# Editing a nanobody against the Sp110 HSR domain

Target, the HSR domain of human Sp110 nuclear body protein: MFTMTRAMEEALFQHFMHQKLGIAYAIHKPFPFFEGLLDNSIITKRMYMESLEACRNLIPVSRVVHNILTQLERTFNLSLLVTLFSQINLREYPNLVTIYRSFKRVGA

Starting nanobody (VHH): QLQLVESGGGLVQAGGSMRLSCAASGSIIDDLMGWHRQAPGKQRELVAAIFVGITFYDDSVKGRFTISRDNTKNTVYLQMNSLKVEDTAVYYCARLATKRYEFDYWGQGTQVTVSS

A model of the two together, with the target as the first chain:
Amino acid sequence: MFTMTRAMEEALFQHFMHQKLGIAYAIHKPFPFFEGLLDNSIITKRMYMESLEACRNLIPVSRVVHNILTQLERTFNLSLLVTLFSQINLREYPNLVTIYRSFKRVGA
Amino acid sequence: QLQLVESGGGLVQAGGSMRLSCAASGSIIDDLMGWHRQAPGKQRELVAAIFVGITFYDDSVKGRFTISRDNTKNTVYLQMNSLKVEDTAVYYCARLATKRYEFDYWGQGTQVTVSS
């Protein structure tokens, strides 16, 4: 068992917690954020459909995203970060790039 | 099955530099990749890791070593500067498990010897 690996995951989790609101505000439109989460099994089909329905009912996308990220705290793993900072997401959500760079500094 | 092959090791004088390479047989773009080292009579220790461009370093190598990845070549690098005799070890490339039922995958290792 590698102590550094657990320390890395904890540091990334703590940073995720600190950046959660900023991430939510960077996600200004539902597509492809929720689809990425679904397709990578980060969220369930139920969570996906509830999130899209909330957006359809004019709940601000950033609030829907913040709620989803809060639910994902219990199941946080590195796959969430892979999905969140995918090339597609960084392209479609430019304000996410600054947050991604802050994650790159966590282990430096 | 993923295969990892290290290269670039050898003999170098203290204060010198060396770059290790780890060629992967498949895509490693989403993987947690690490460099480990094992000196004689000591346990294998993680030296540096890279995950989605995010890097981590053991305190003993911070500021001297740099891990990087070239996804187009499926290759991970370890640039080692200001080498010290205590950096002498066999260096291993690994794809590290990030999930409960995953296994680590290891390369064969490459010897780095730092002479005073």
């Amino acid at each position: 068992m590698f102590t550094m690996t657990r320390a890395m995951e904890e540091a990334l989790f703590q940073h995720f917690m600190h950046q959660k609101l900023g991430i939510a505000y960077a996600i200004h439109k539902p597509f492809p954020f929720f689809e990425g989460l679904l397709d990578n099994s980060i969220i369930t089909k139920r969570m996906y459909m509830e999130s899209l329905e909330a957006c359809r009912n004019l709940i601000p996308v950033s609030r829907v995203v913040h709620n989803i990220l809060t639910q994902l705290e219990r199941t946080f793993n590195l796959s969430l970060l892979v999905t969140l900072f995918s090339q597609i997401n960084l392209r479609e959500y430019p304000n996410l790039v600054t947050i991604y760079r802050s994650f790159k500094r966590v282990g430096a | 099955q993923l295969q990892l092959v290290e290269s670039g090791g050898g003999l170098v004088q203290a204060g010198g530099s060396m770059r290790l390479s780890c060629a992967a047989s498949g895509s490693i773009i989403d993987d947690l990749m690490g460099w480990h080292r094992q000196a004689p009579g000591k346990q294998r220790e993680l030296v540096a890791a890279i995950f989605v461009g995010i890097t981590f370093y053991d305190d003993s190598v911070k500021g001297r070593f740099t891990i990087s990845r070239d996804n187009t070549k499926n290759t991970v690098y370890l640039q080692m500067n200001s080498l010290k005799v205590e950096d002498t070890a066999v260096y291993y490339c690994a794809r590290l498990a990030t999930k409960r039922y995953e296994f680590d995958y290891w390369g064969q290792g490459t010897q780095v010897t730092v002479s005073s």

The site is largely helical and hydrophobic, bringing together target residues M4, M8 and L12, the group L78, L81 and V82, and a stretch from Y100 to G107. The starting binder meets it mainly through F51, V52, I54 and F56 in CDR2, with further contacts from D30 in CDR1, L46 in the framework and T98 in CDR3. Numbering runs sequentially along each chain and follows no antibody scheme.

All structures, and every gain, loss or tie, are computed rather than measured.

1. D30V in CDR1 and D104W in CDR3 together score below the starting design. Binder D30 originally rests against target V82, while binder D104 has no stable partner. Valine would seem a reasonable neighbor for another valine, but the variant cannot be placed reliably on the target, so there are no new contacts to examine. Neither edit can be blamed alone, and both are dropped.

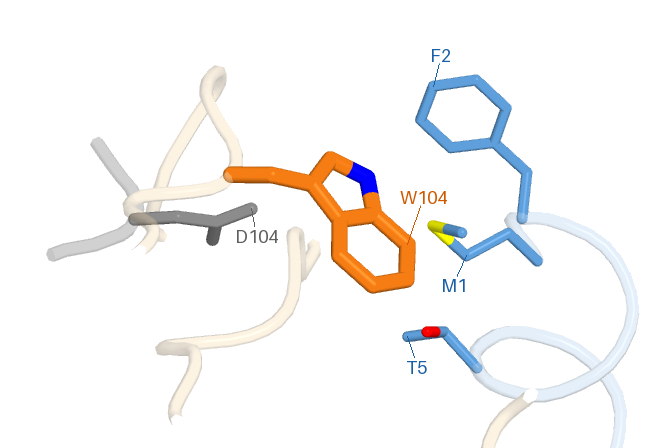
Binder edit D104W with target M1, F2 and T5, showing the old side chain in gray, the new one in orange and target residues in blue. Each close-up shows one of several predicted models, with close polar atoms joined by dashes; the text goes by what most predictions agree on, which may be fewer bonds.

2. D31N in CDR1 with F56V in CDR2 is predicted to bind worse than the starting design. Binder D31 makes no consistent contact, whereas the F56 ring lies against target M8, L12, V106 and G107. No dependable binding geometry emerges after the edits. A short, branched valine probably cannot cover the same nonpolar surface, although this pair does not isolate that effect. Neither edit is kept.

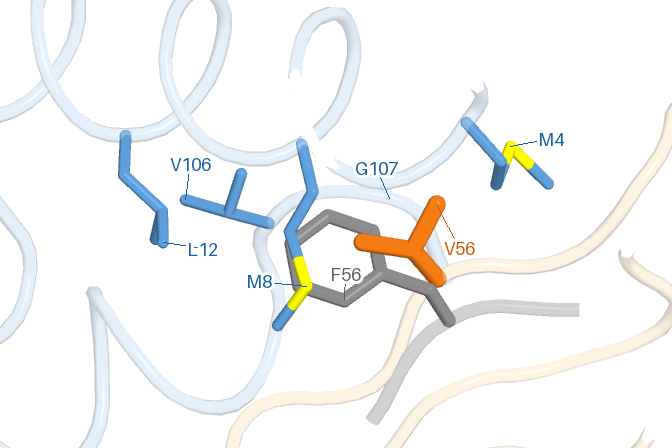
Binder edit F56V with target M4, M8, L12, V106 and G107.

3. G53D and T55Q, both in CDR2, are disfavored by the calculation, leaving the starting design in place. Binder G53 only grazes target Y100 and K104, and binder T55 grazes target G107 and A108. These light contacts explain little, and the variant's placement is uncertain. Glycine permits backbone shapes that other residues resist, so its loss may distort the loop, but either edit could be responsible.

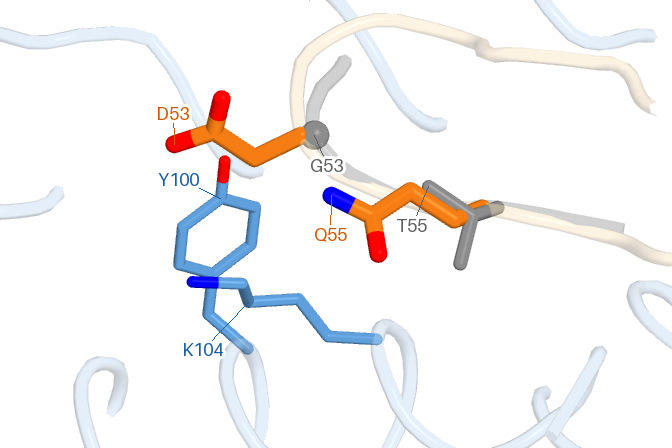
Binder edits T55Q and G53D with target Y100 and K104.

4. F56H in CDR2 with D104Q in CDR3 scores below the starting design and is discarded. Of the two original residues, only F56 holds steady contacts, and the variant yields no trustworthy complex. Histidine retains a ring but is smaller and more polar, plausibly a poor match for target M8, L12 and V106. The contribution of D104Q is unresolved.

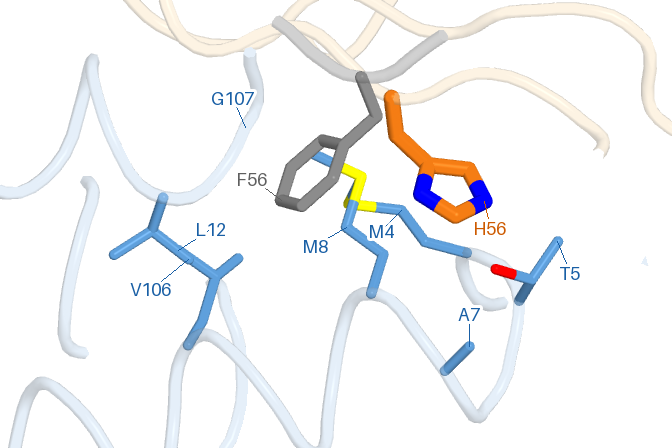
Binder edit F56H with target residues including M8, L12, V106 and G107.

5. F56L alone is expected to hurt binding relative to the starting design. The modelled fit against target M8, L12, V106 and G107 gives way to an uncertain arrangement, and here a single edit is responsible. Since leucine is also hydrophobic, the patch seems to need the reach or flat face of phenylalanine as well as its nonpolar character. Binder F56 stays.

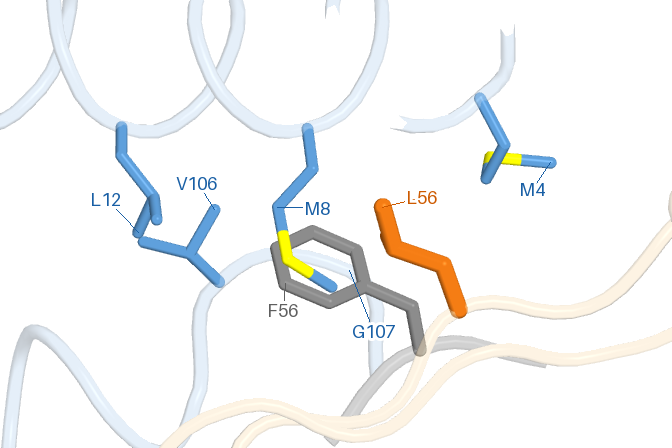
Binder edit F56L with target M4, M8, L12, V106 and G107.

6. V52I in CDR2 with K99S in CDR3 scores above the starting design. Binder V52 touches target V82 and forms a backbone hydrogen bond to target Y100. Isoleucine preserves both interactions and, with one more carbon, also reaches target L81. Meanwhile, K99S gives up a faint contact with target S79. Fuller hydrophobic packing is a plausible explanation, though the credit cannot be divided between the edits. Both are carried forward in the best design so far.

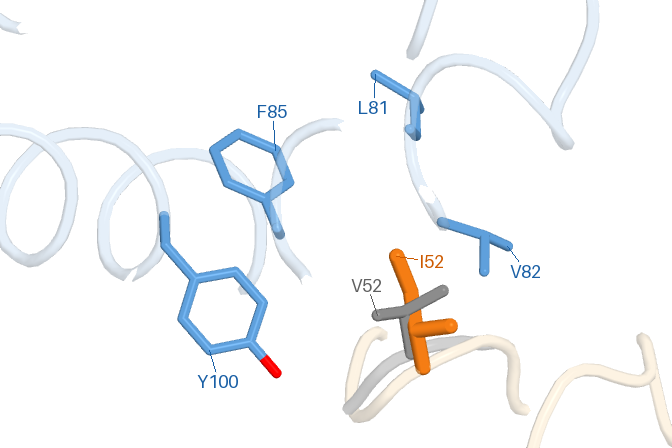
Binder edit V52I with target L81, V82, F85 and Y100.

7. D30V in CDR1 with A97F in CDR3 scores about level with the best design so far. Valine leans on target V82 as aspartate does, and binder position 97 has no stable partner in either form. Elsewhere, binder R44 gains a hydrogen bond between its backbone and that of target M1, while binder L96 and Y101 meet target T5. These added contacts bring no clear predicted benefit, and the edits are left behind.

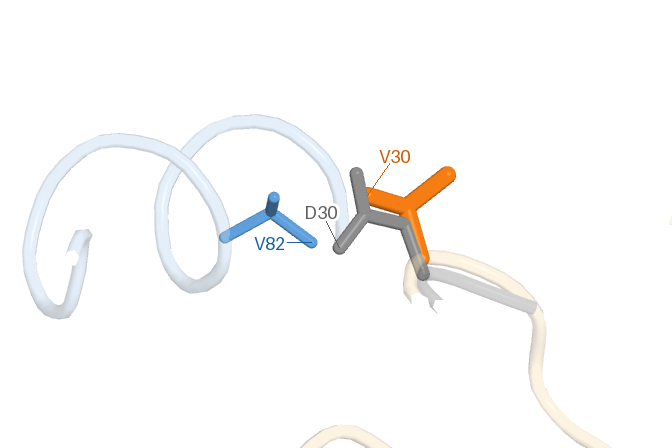
Binder edit D30V with target V82.

8. F56Y in CDR2 is predicted to bind far worse than the best design so far. In that design, the phenyl ring contacts target M8, L12 and G107; with tyrosine, the binder has no reliable placement. The only addition is a hydroxyl group, which may crowd the patch or become buried without a hydrogen-bond partner. Phenylalanine is retained.

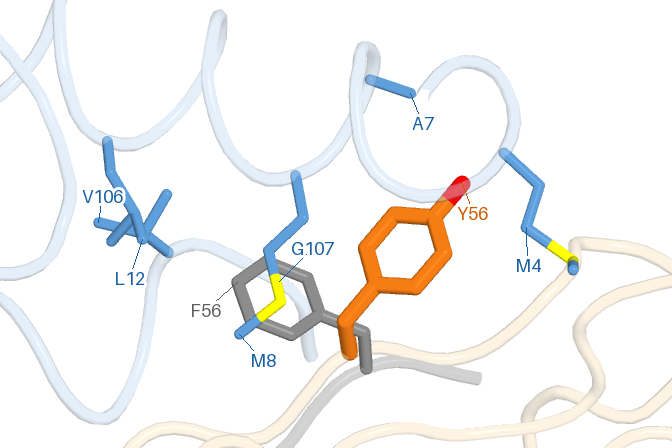
Binder edit F56Y with target M4, A7, M8, L12, V106 and G107.

9. I52Y in CDR2 roughly ties with the best design so far. Isoleucine's contacts with target L81 and V82, and its backbone hydrogen bond to target Y100, are exchanged for tyrosine packing against target Y100, F103 and K104. The binder also shifts. Its I29 reaches target K104, its L32 reaches target M4, and its D30 leaves target V82 to hydrogen-bond with target Y100. However, binder F51 loses target L81, and binder I54 loses target F103. Gains and losses appear to cancel, and isoleucine stays.

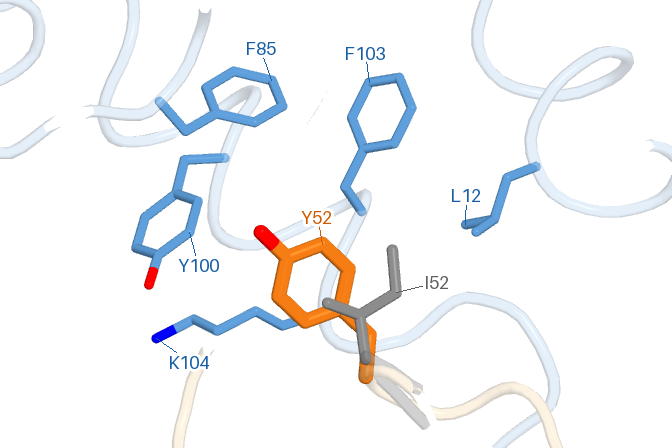
Binder edit I52Y, with the old binder laid onto the new pose, beside target L12, F85, Y100, F103 and K104.

10. I54Y and D58F, both in CDR2, score far below the best design so far. Binder I54 nestles against target L12, F103 and K104, while binder D58 just brushes target M4. The edited binder settles into no convincing arrangement. Tyrosine may be too bulky for the space isoleucine fills, but replacing a charge with a ring at position 58 could also matter. Both edits are rejected.

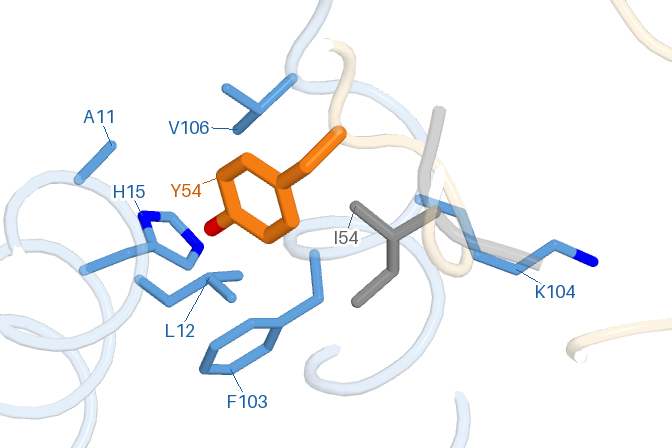
Binder edit I54Y with target A11, L12, H15, F103, K104 and V106.

11. L32Y in CDR1 with F51W in CDR2 is strongly disfavored by the calculation. In the best design so far, binder L32 touches target M8, and binder F51 sits against target L78, L81 and V82. Both edits enlarge side chains already in contact, so crowding is a reasonable inference, although the variant's geometry is too uncertain to locate any clash. Neither is adopted.

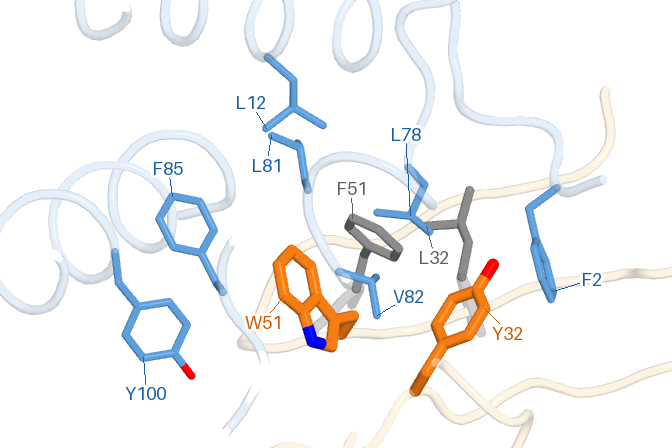
Binder edits F51W and L32Y with target residues including L12, L78, L81 and V82.

12. I54R in CDR2 is expected to hurt binding greatly, so the best design so far stands. Isoleucine offers a compact hydrocarbon surface to target L12, F103 and K104, whereas arginine leaves the complex poorly defined. A long, positively charged side chain probably suits neither the two hydrophobic neighbors nor the like charge of the lysine.

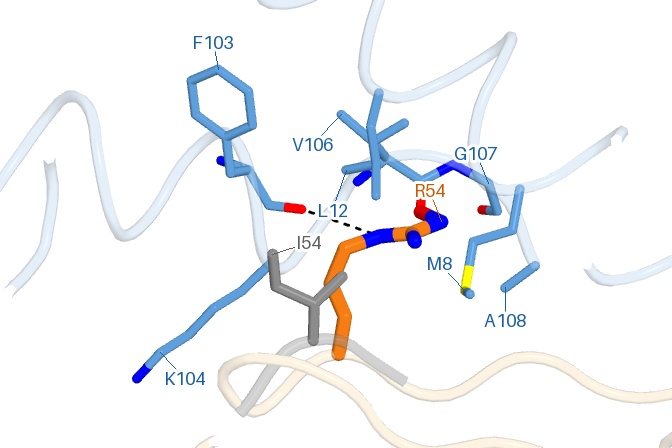
Binder edit I54R with target residues including L12, F103 and K104.

13. D104L in CDR3 is predicted to bind better than the best design so far and is carried forward. The aspartate makes only glancing contact with target F2, and the leucine has no persistent target partner, so direct contacts do not explain the gain. Removing the charge might alter how CDR3 sits, but that is conjecture.

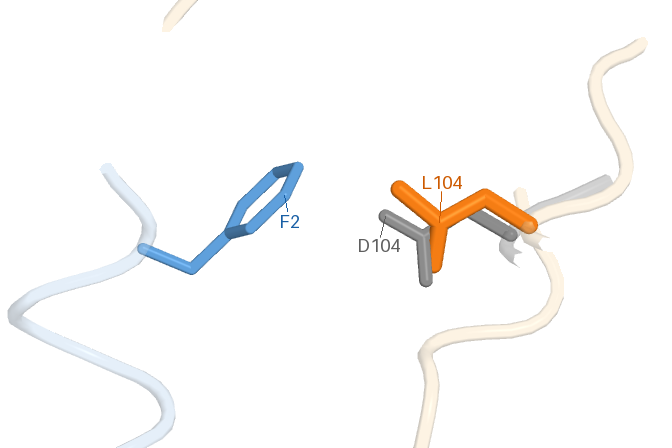
Binder edit D104L with target F2.

14. A97D and T98A, both in CDR3, score far above the best design so far and are kept. Beforehand, binder A97 lightly touches target T5, and binder T98 skims target E9 and L78. Neither replacement holds a steady contact. The gains appear elsewhere: binder L32 reaches target L78, and binder Y101 lies against target T5 and hydrogen-bonds to its backbone. The pair may let neighboring residues settle closer to the target, though neither edit is tested alone.

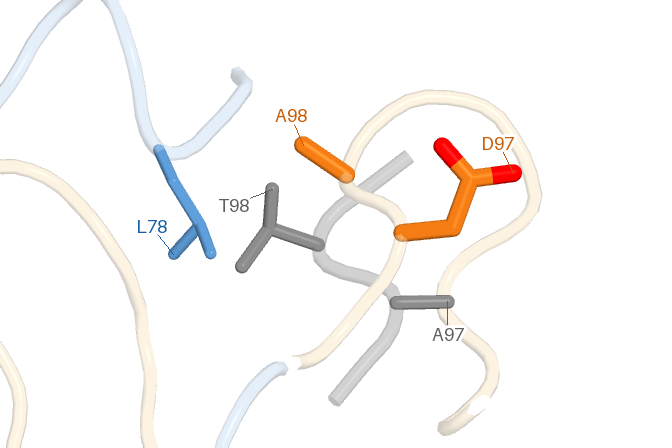
Binder edits T98A and A97D with target L78.

The best design overall carries V52I, A97D, T98A, K99S and D104L. It is predicted to bind far better than the starting design, and its interface is modelled with confidence.

Final nanobody: QLQLVESGGGLVQAGGSMRLSCAASGSIIDDLMGWHRQAPGKQRELVAAIFIGITFYDDSVKGRFTISRDNTKNTVYLQMNSLKVEDTAVYYCARLDASRYEFLYWGQGTQVTVSS

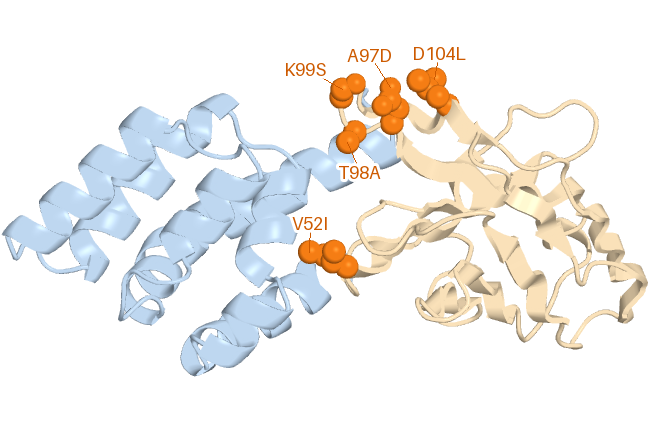
The whole final complex, with the target in pale blue, the binder in pale orange and side chains that differ from the start as orange spheres.

For this target, the predictions favor a closely fitted, hydrophobic CDR2. Binder F51 covers target L12, L78, L81 and V82. Binder I52 adds packing against target L81 and V82 and a backbone hydrogen bond to target Y100; tyrosine is tolerated there but shifts the binder without a gain. Binder position 54 suits a compact nonpolar residue such as isoleucine against target L12, F103 and K104. At binder position 56, facing target M8, L12, V106 and G107, phenylalanine is favored over both leucine and tyrosine.

Around this core, binder L32, L46 and A49 supply nonpolar surface to target M8, and binder D30 rests on target V82. Binder Y101 combines packing against target T5, E9 and L78 with hydrogen bonds to the backbones of the first two. The calculations favor avoiding positive charge at binder position 54 and preserving the plain ring at 56, while paired edits suggest caution about added bulk at 32, 51, 53 and 54. The favored room for adjustment lies mainly in CDR3, where edits can help without themselves holding on to the target.